The target was an ABM domain-containing protein from Actinomycetes.

Target sequence: MDSHVLVIADVSCSPENAGEFGQVLHEFAAACRAEPGCLSYEVFRSEESPERYVSIERYADAAAFAAHRESGHFREIGLARLMPLTTARDVQMYDPPREVPPAGR

Starting nanobody binder, numbered sequentially along the chain: QVQLQESGGGLVQPGGSLRLSCAASGSIGDRVLVGWYRQPPGKQREWVATIKNKKKPVYADSVKGRFAISRDNAKNTVYLQMNDLKPEDTAVYYCNAFFPFIPSWGQGTQVTVSS

A model of the two together, with the target as the first chain:
Amino acid sequence: MDSHVLVIADVSCSPENAGEFGQVLHEFAAACRAEPGCLSYEVFRSEESPERYVSIERYADAAAFAAHRESGHFREIGLARLMPLTTARDVQMYDPPREVPPAGR
Amino acid sequence: QVQLQESGGGLVQPGGSLRLSCAASGSIGDRVLVGWYRQPPGKQREWVATIKNKKKPVYADSVKGRFAISRDNAKNTVYLQMNDLKPEDTAVYYCNAFFPFIPSWGQGTQVTVSS
């Protein structure tokens, strides 16, 4: 449980491509959720900047994340269809966050 | 932060060859995927090829058998060897990477295939 990988992908596209990017991203997310090692994949769109999407992704461990990057949908959707529509990307990977204990408890 | 720089474009006749270079500012790790993309005139950017260290490269159908992507870790460089070039290969060519993540596209290198 505590070995899972958290990925936060902050990705922008041009405003004219935002609808298409969103549609392809939802298709990608659905394929990712079908991976045995993908614990969750949630997609968010910025209200302030509608051309900006954030995905919050959790994989069971480093091997699960490696399998994600080796998958057919990562190549066919991520690399071949999403990447060409992007203008900027900031993707960060984290160890699981630690809970902050309640004060004085 | 690793930066990437494209070079090697030029004007070539149909059937000719060019080798493009994608030079990294530092070491490219084993987990890094480096890809070539291109933007033909008046068209959307499209994927061409991708390589991960010590793995079989993958290619778009339109370039299979004509293009070869390779990686030289000692020079921190990824190459795209383009053979049997056709007019429809005319585009600005870009390289980019996954993990570590390159935030934006570079300037690219122009390839023009003209009789």

All structures and binding effects described here were computed, not measured.

The first mutant changed binder isoleucine 102, which grazed target Arg89 from CDR3, to glycine. Introduced into the starting design, the replacement compromised predicted affinity. No reliable pose emerged, and so slight a contact did not explain the loss.

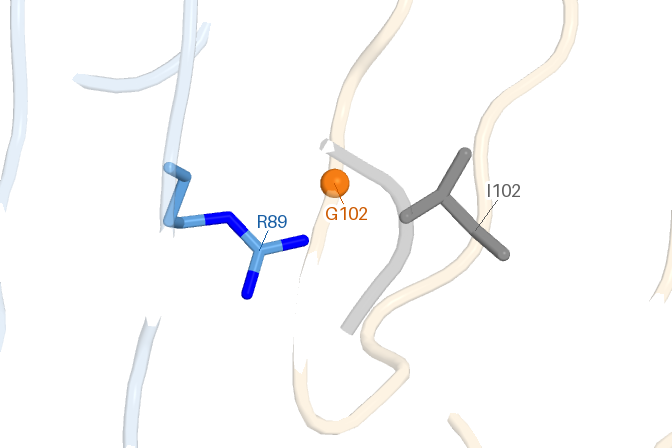
Isoleucine 102 to glycine near Arg89, with the old side chain gray, the new one orange and target residues blue. These views use one predicted model apiece and draw its polar contacts as dashes; the text follows the consensus of the predictions, so the two can differ.

Proline 100 to valine altered a CDR3 residue with no stable target contact. In this variant, the modelled interaction was strengthened, and it became the running best. Val100 only brushed target Arg89, Val91 and Gln92, but contacts shifted elsewhere, suggesting that removing proline's backbone constraint let the binder settle differently.

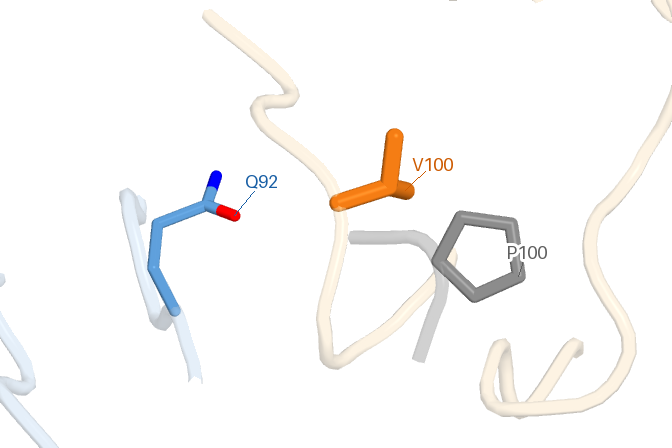
Proline 100 to valine, with target Gln92.

The next mutant combined asparagine 96 to leucine, phenylalanine 101 to leucine and proline 103 to glycine in CDR3. Asn96 had contacted target Met83 and hydrogen-bonded to Arg89, Phe101 had rested on Asp90, and Pro103 had grazed Thr87 and Ala88. The predicted grip loosened. Gly103 gained backbone bonds to Arg89, but Leu96 could only pack against that residue, and Leu101 made glancing contacts. The lost Asn96 bond was one possible cause.

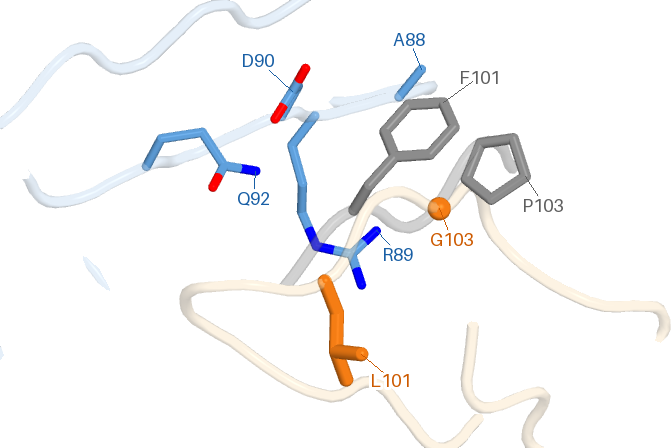
Phenylalanine 101 to leucine and proline 103 to glycine, with target Ala88, Arg89, Asp90 and Gln92.

Phenylalanine 99 to isoleucine was combined with phenylalanine 101 to glutamine and proline 103 to alanine. Phe99, also in CDR3, had lain against target Phe65, Arg69, Phe74, Val91 and Met93. The variant was predicted to bind far less strongly and had no dependable pose. Losing the ring from this largely hydrophobic patch may have contributed.

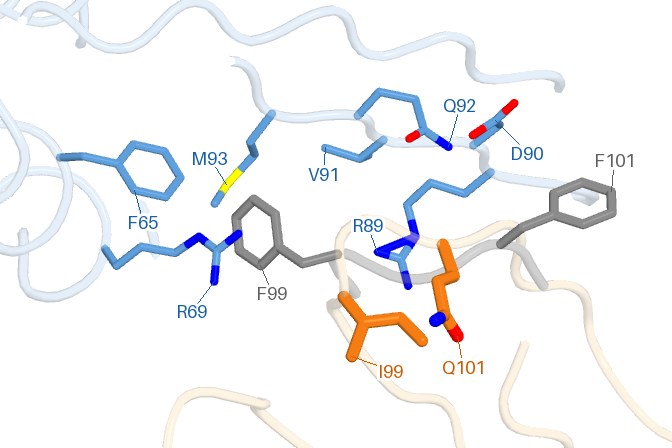
Phenylalanine 99 to isoleucine and phenylalanine 101 to glutamine, with target residues including Phe65, Asp90 and Met93.

Asparagine 96 to isoleucine, phenylalanine 99 to leucine and phenylalanine 101 to leucine exchanged the same hydrogen-bonding amide and two rings for aliphatic groups. Relative to the running best, predicted binding was much worse, with no convincing pose. Hydrophobicity alone seemed insufficient, though no single replacement could be blamed.

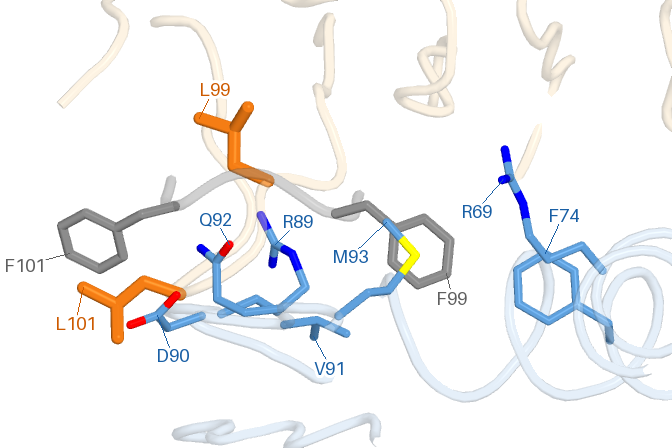
Phenylalanines 99 and 101 to leucine, overlaid on the earlier pose, with target residues including Phe74, Asp90 and Val91.

Phenylalanine 101 to serine removed only the ring resting on target Asp90. Computed affinity was conserved, and the running best was retained. Ser101 skimmed Arg89, Asp90 and Gln92, implying that the ring had added little.

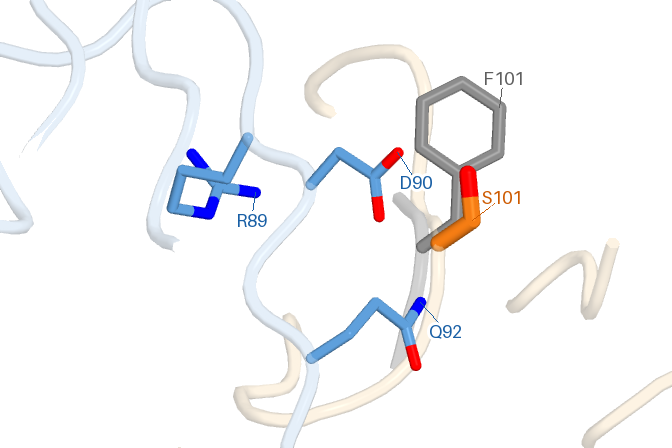
Phenylalanine 101 to serine, with target Arg89, Asp90 and Gln92.

Lysine 56 to isoleucine removed a CDR2 charge that had no persistent target contact. The modelled interaction was greatly weakened, and the pose became uncertain. The contacts offered no explanation.

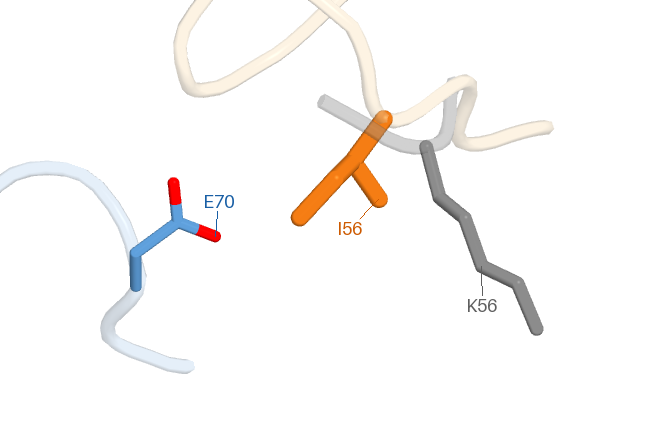
Lysine 56 to isoleucine, overlaid on the earlier pose, with target Glu70.

Leucine 33 to tyrosine enlarged a CDR1 side chain lying against target Phe74. The predicted grip loosened, and no reliable pose was found. The ring may have been hard to accommodate with the surrounding loops as they then were.

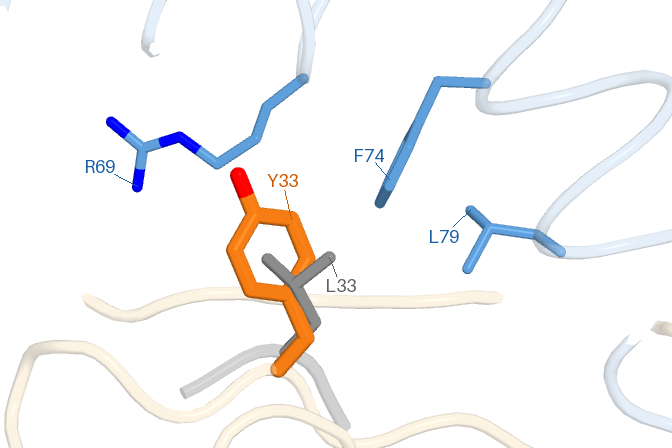
Leucine 33 to tyrosine, with target Arg69, Phe74 and Leu79.

Phenylalanine 99 to tryptophan placed a larger ring at the patch around target Phe65 and Val91. The variant was expected to bind much less strongly and lacked a credible pose. Together with the isoleucine and leucine mutants, this suggested a need for phenylalanine's size and shape.

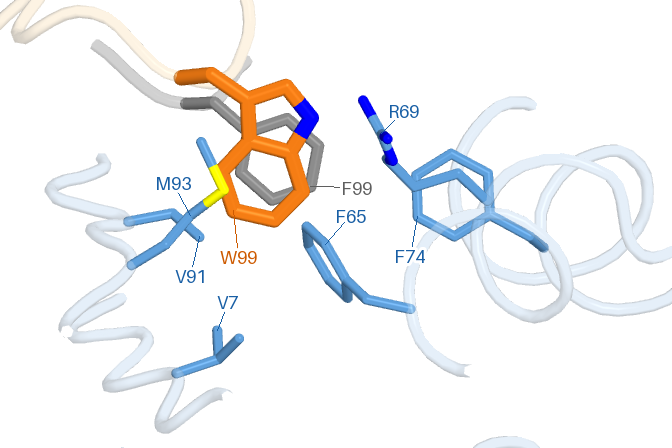
Phenylalanine 99 to tryptophan, with target Val7, Phe65, Arg69, Phe74, Val91 and Met93.

Leucine 33 to phenylalanine, phenylalanine 98 to glutamine and phenylalanine 101 to tyrosine came together. Leu33 had touched target Phe74, Phe101 had touched Asp90, and Phe98 in CDR3 had covered Phe74, Met83, Arg89 and Val91. Relative to the running best, predicted binding was far worse, without a settled pose. A polar amide plausibly suited Phe98's mostly nonpolar site poorly, but its effect was not isolated.

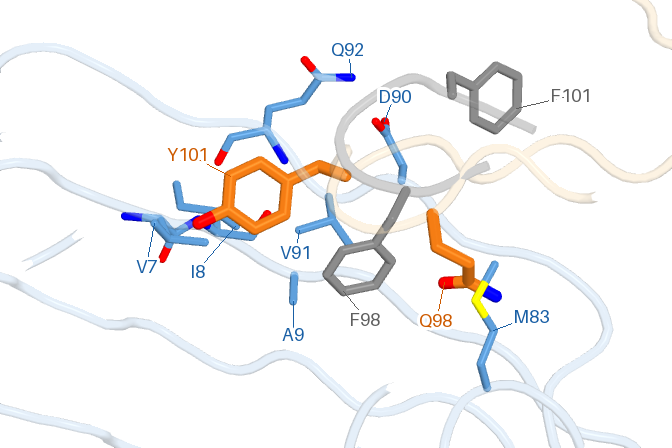
Phenylalanine 98 to glutamine and phenylalanine 101 to tyrosine, overlaid on the earlier pose, with target residues including Met83, Asp90 and Val91.

Valine 32 to aspartate in CDR1 accompanied leucine 33 to tyrosine and isoleucine 102 to glycine. Val32 had no regular contact, Leu33 met target Phe74, and Ile102 shared a backbone hydrogen bond with Arg89. Together, the replacements improved predicted affinity and were carried forward. Tyr33 hydrogen-bonded to the target's Arg69 backbone and packed against Phe74, Arg75 and Leu79, while Asp32 grazed Arg69 and Gly102 grazed Arg89. Tyr33 and Gly102 had each been unfavorable alone, so their effects apparently depended on context.

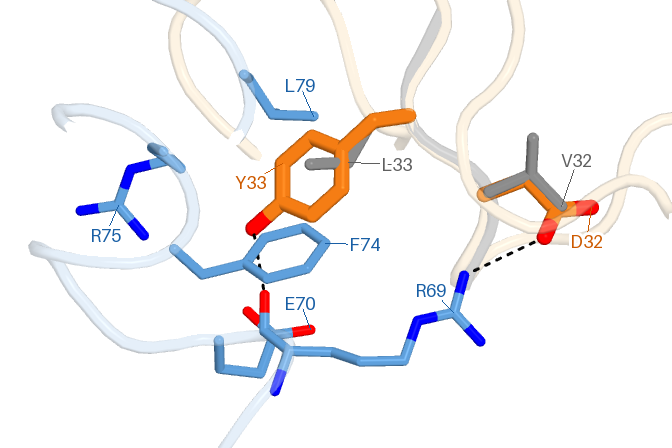
Leucine 33 to tyrosine and valine 32 to aspartate, the old binder overlaid on the new pose, with target Arg69, Glu70, Phe74, Arg75 and Leu79.

Glycine 102 to threonine restored a side chain where the binder skimmed target Arg89. The modelled interaction was preserved, and glycine was kept. Thr102 leaned on Asp90, apparently to little benefit.

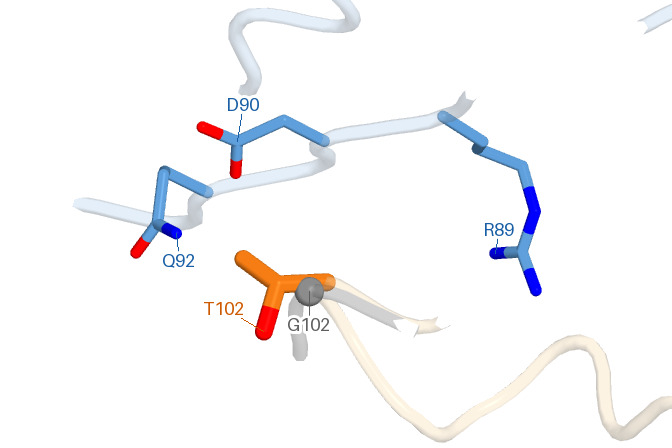
Glycine 102 to threonine, with target Arg89, Asp90 and Gln92.

Phenylalanine 98 to tyrosine added a hydroxyl to the ring now covering target Phe74, Leu79, Met83 and Arg89. The predicted grip neither tightened nor loosened, and phenylalanine stayed. Tyr98 kept the same partners, suggesting that the shared ring was what mattered.

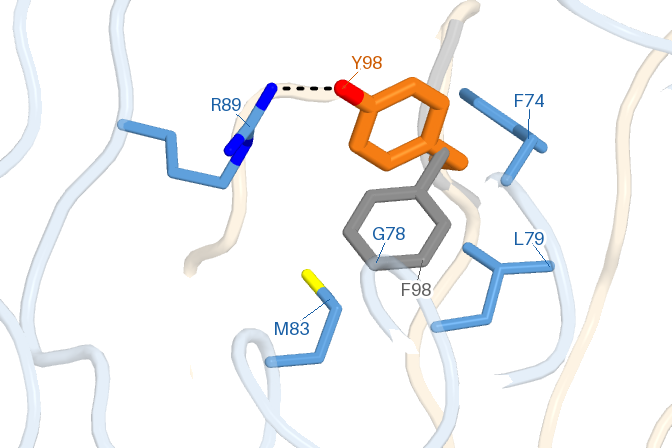
Phenylalanine 98 to tyrosine, with target Phe74, Gly78, Leu79, Met83 and Arg89.

Valine 58 to aspartate put a charge at a CDR2 position that by then had no lasting contact. The variant was predicted to bind more strongly and became the running best. Asp58 formed a salt bridge with helical target residue Arg75, the likely source of the gain.

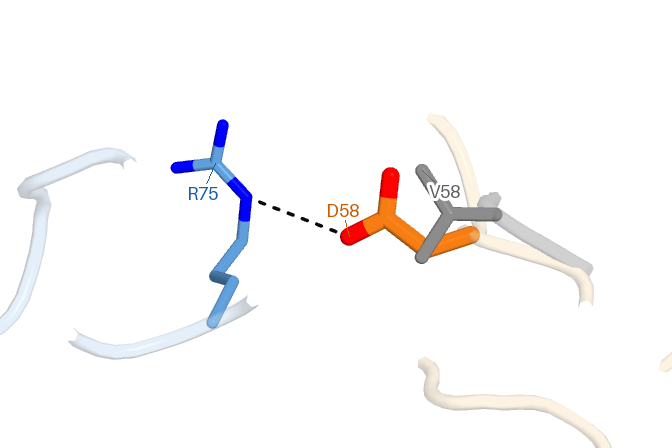
Valine 58 to aspartate, with target Arg75.

Proline 103 to methionine changed a residue that no longer touched the target consistently. Relative to the running best, predicted binding was better, and the replacement was adopted. Met103 packed against target Met83, Thr87, Ala88 and Arg89. Its long, flexible side chain probably reached surface that proline could not, although neighboring contacts also rearranged.

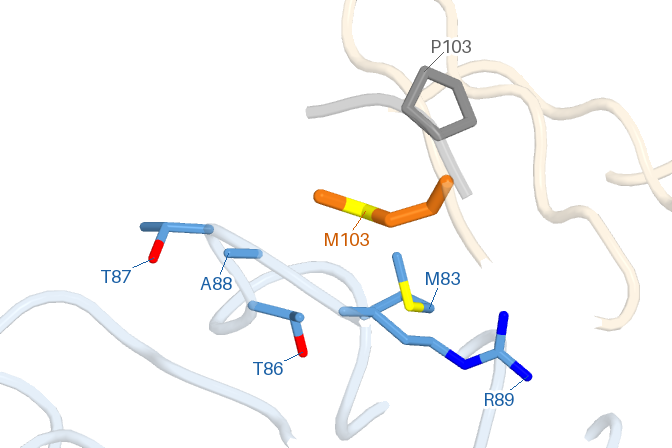
Proline 103 to methionine, with target Met83, Thr86, Thr87, Ala88 and Arg89.

Valine 34 to tyrosine enlarged a CDR1 residue without a stable target contact. Computed affinity was conserved, and valine was retained. Tyr34 found no partner either, consistent with a position outside the interface.

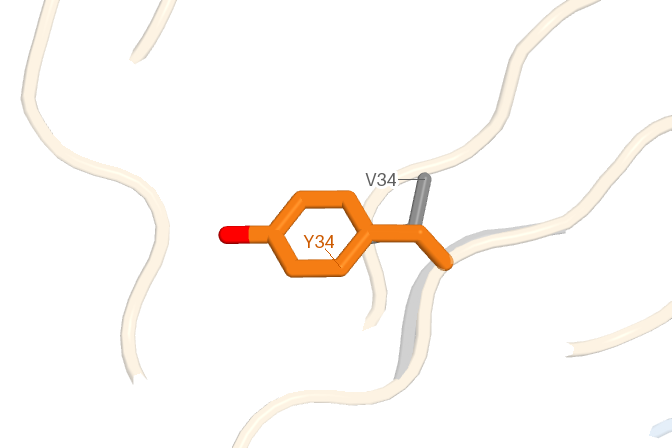
Valine 34 to tyrosine, with no target residue near enough to show.

Phenylalanine 101 to serine was tested again, now that Phe101 lay against target Val91 and Met93 and shared a backbone hydrogen bond with Val91. The modelled interaction was preserved, leaving the running best unchanged. Ser101 lost the packing but kept the bond, suggesting that the backbone mattered more here.

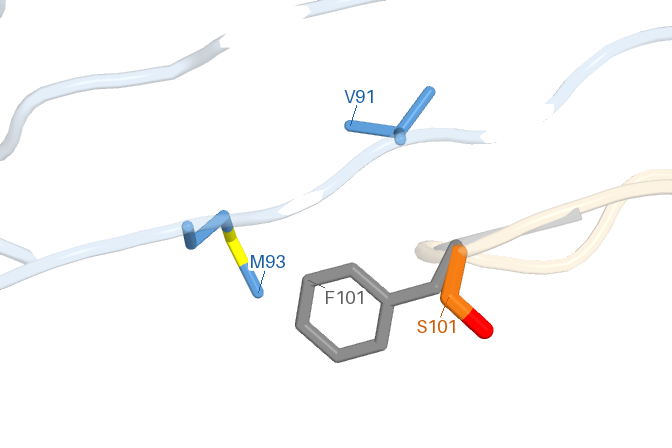
Phenylalanine 101 to serine, with target Val91 and Met93.

Tyrosine 33 to leucine reverted the residue that bonded to the target's Arg69 backbone and contacted Phe74, Arg75 and Leu79. The predicted grip loosened sharply. Leu33 still reached Phe74 and Leu79 but lost the hydrogen bond and Arg75, which probably explained tyrosine's value in this background.

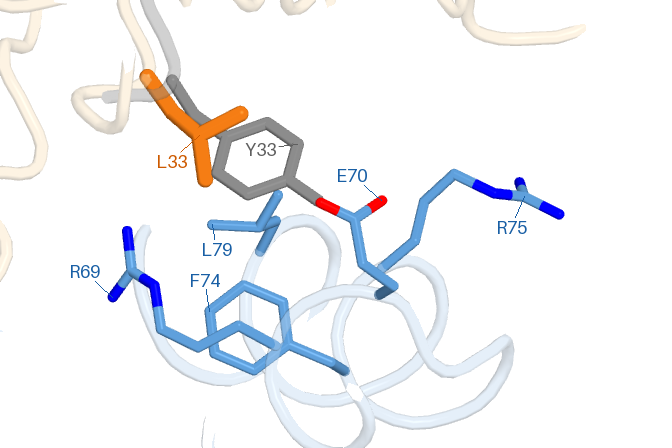
Tyrosine 33 to leucine, with target Arg69, Glu70, Phe74, Arg75 and Leu79.

The best design overall carried Asp32, Tyr33, Asp58, Val100, Gly102 and Met103. It had a confidently modelled interface and was predicted to bind far better than the starting nanobody.

Final sequence: QVQLQESGGGLVQPGGSLRLSCAASGSIGDRDYVGWYRQPPGKQREWVATIKNKKKPDYADSVKGRFAISRDNAKNTVYLQMNDLKPEDTAVYYCNAFFVFGMSWGQGTQVTVSS

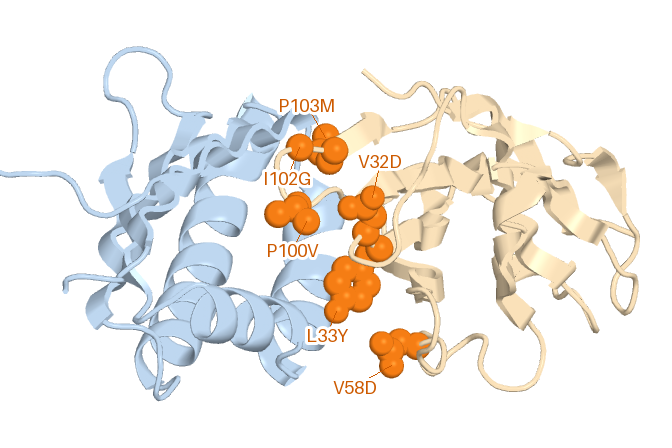
The final complex, with the target pale blue, the binder pale orange and side chains differing from the start as orange spheres.

Overall, the predictions favored a binder that covered the target's hydrophobic helical face at Phe74, Leu79 and Met83, using phenylalanine or tyrosine at binder position 98 and methionine at 103. Tyrosine was preferred at 33, but only once Asp32 and Gly102 accompanied it. Complementary charges flanked this face, with binder Asp58 meeting target Arg75 and binder Lys52 meeting Glu70. The CDR3 backbone hydrogen-bonded to strand residues Arg89 and Val91, and the untested framework residues Tyr37, Arg45, Trp47 and Trp105 held the target between Leu79 and Thr86.

Binder positions 34, 101 and 102 tolerated some change in the later designs. The predictions argued against proline at 100 or 103, isoleucine at 56, and replacing Phe99, even though its final contact was through the backbone. Aliphatic residues at 96 and glutamine at 98 were also suspect, but were tested only in combinations.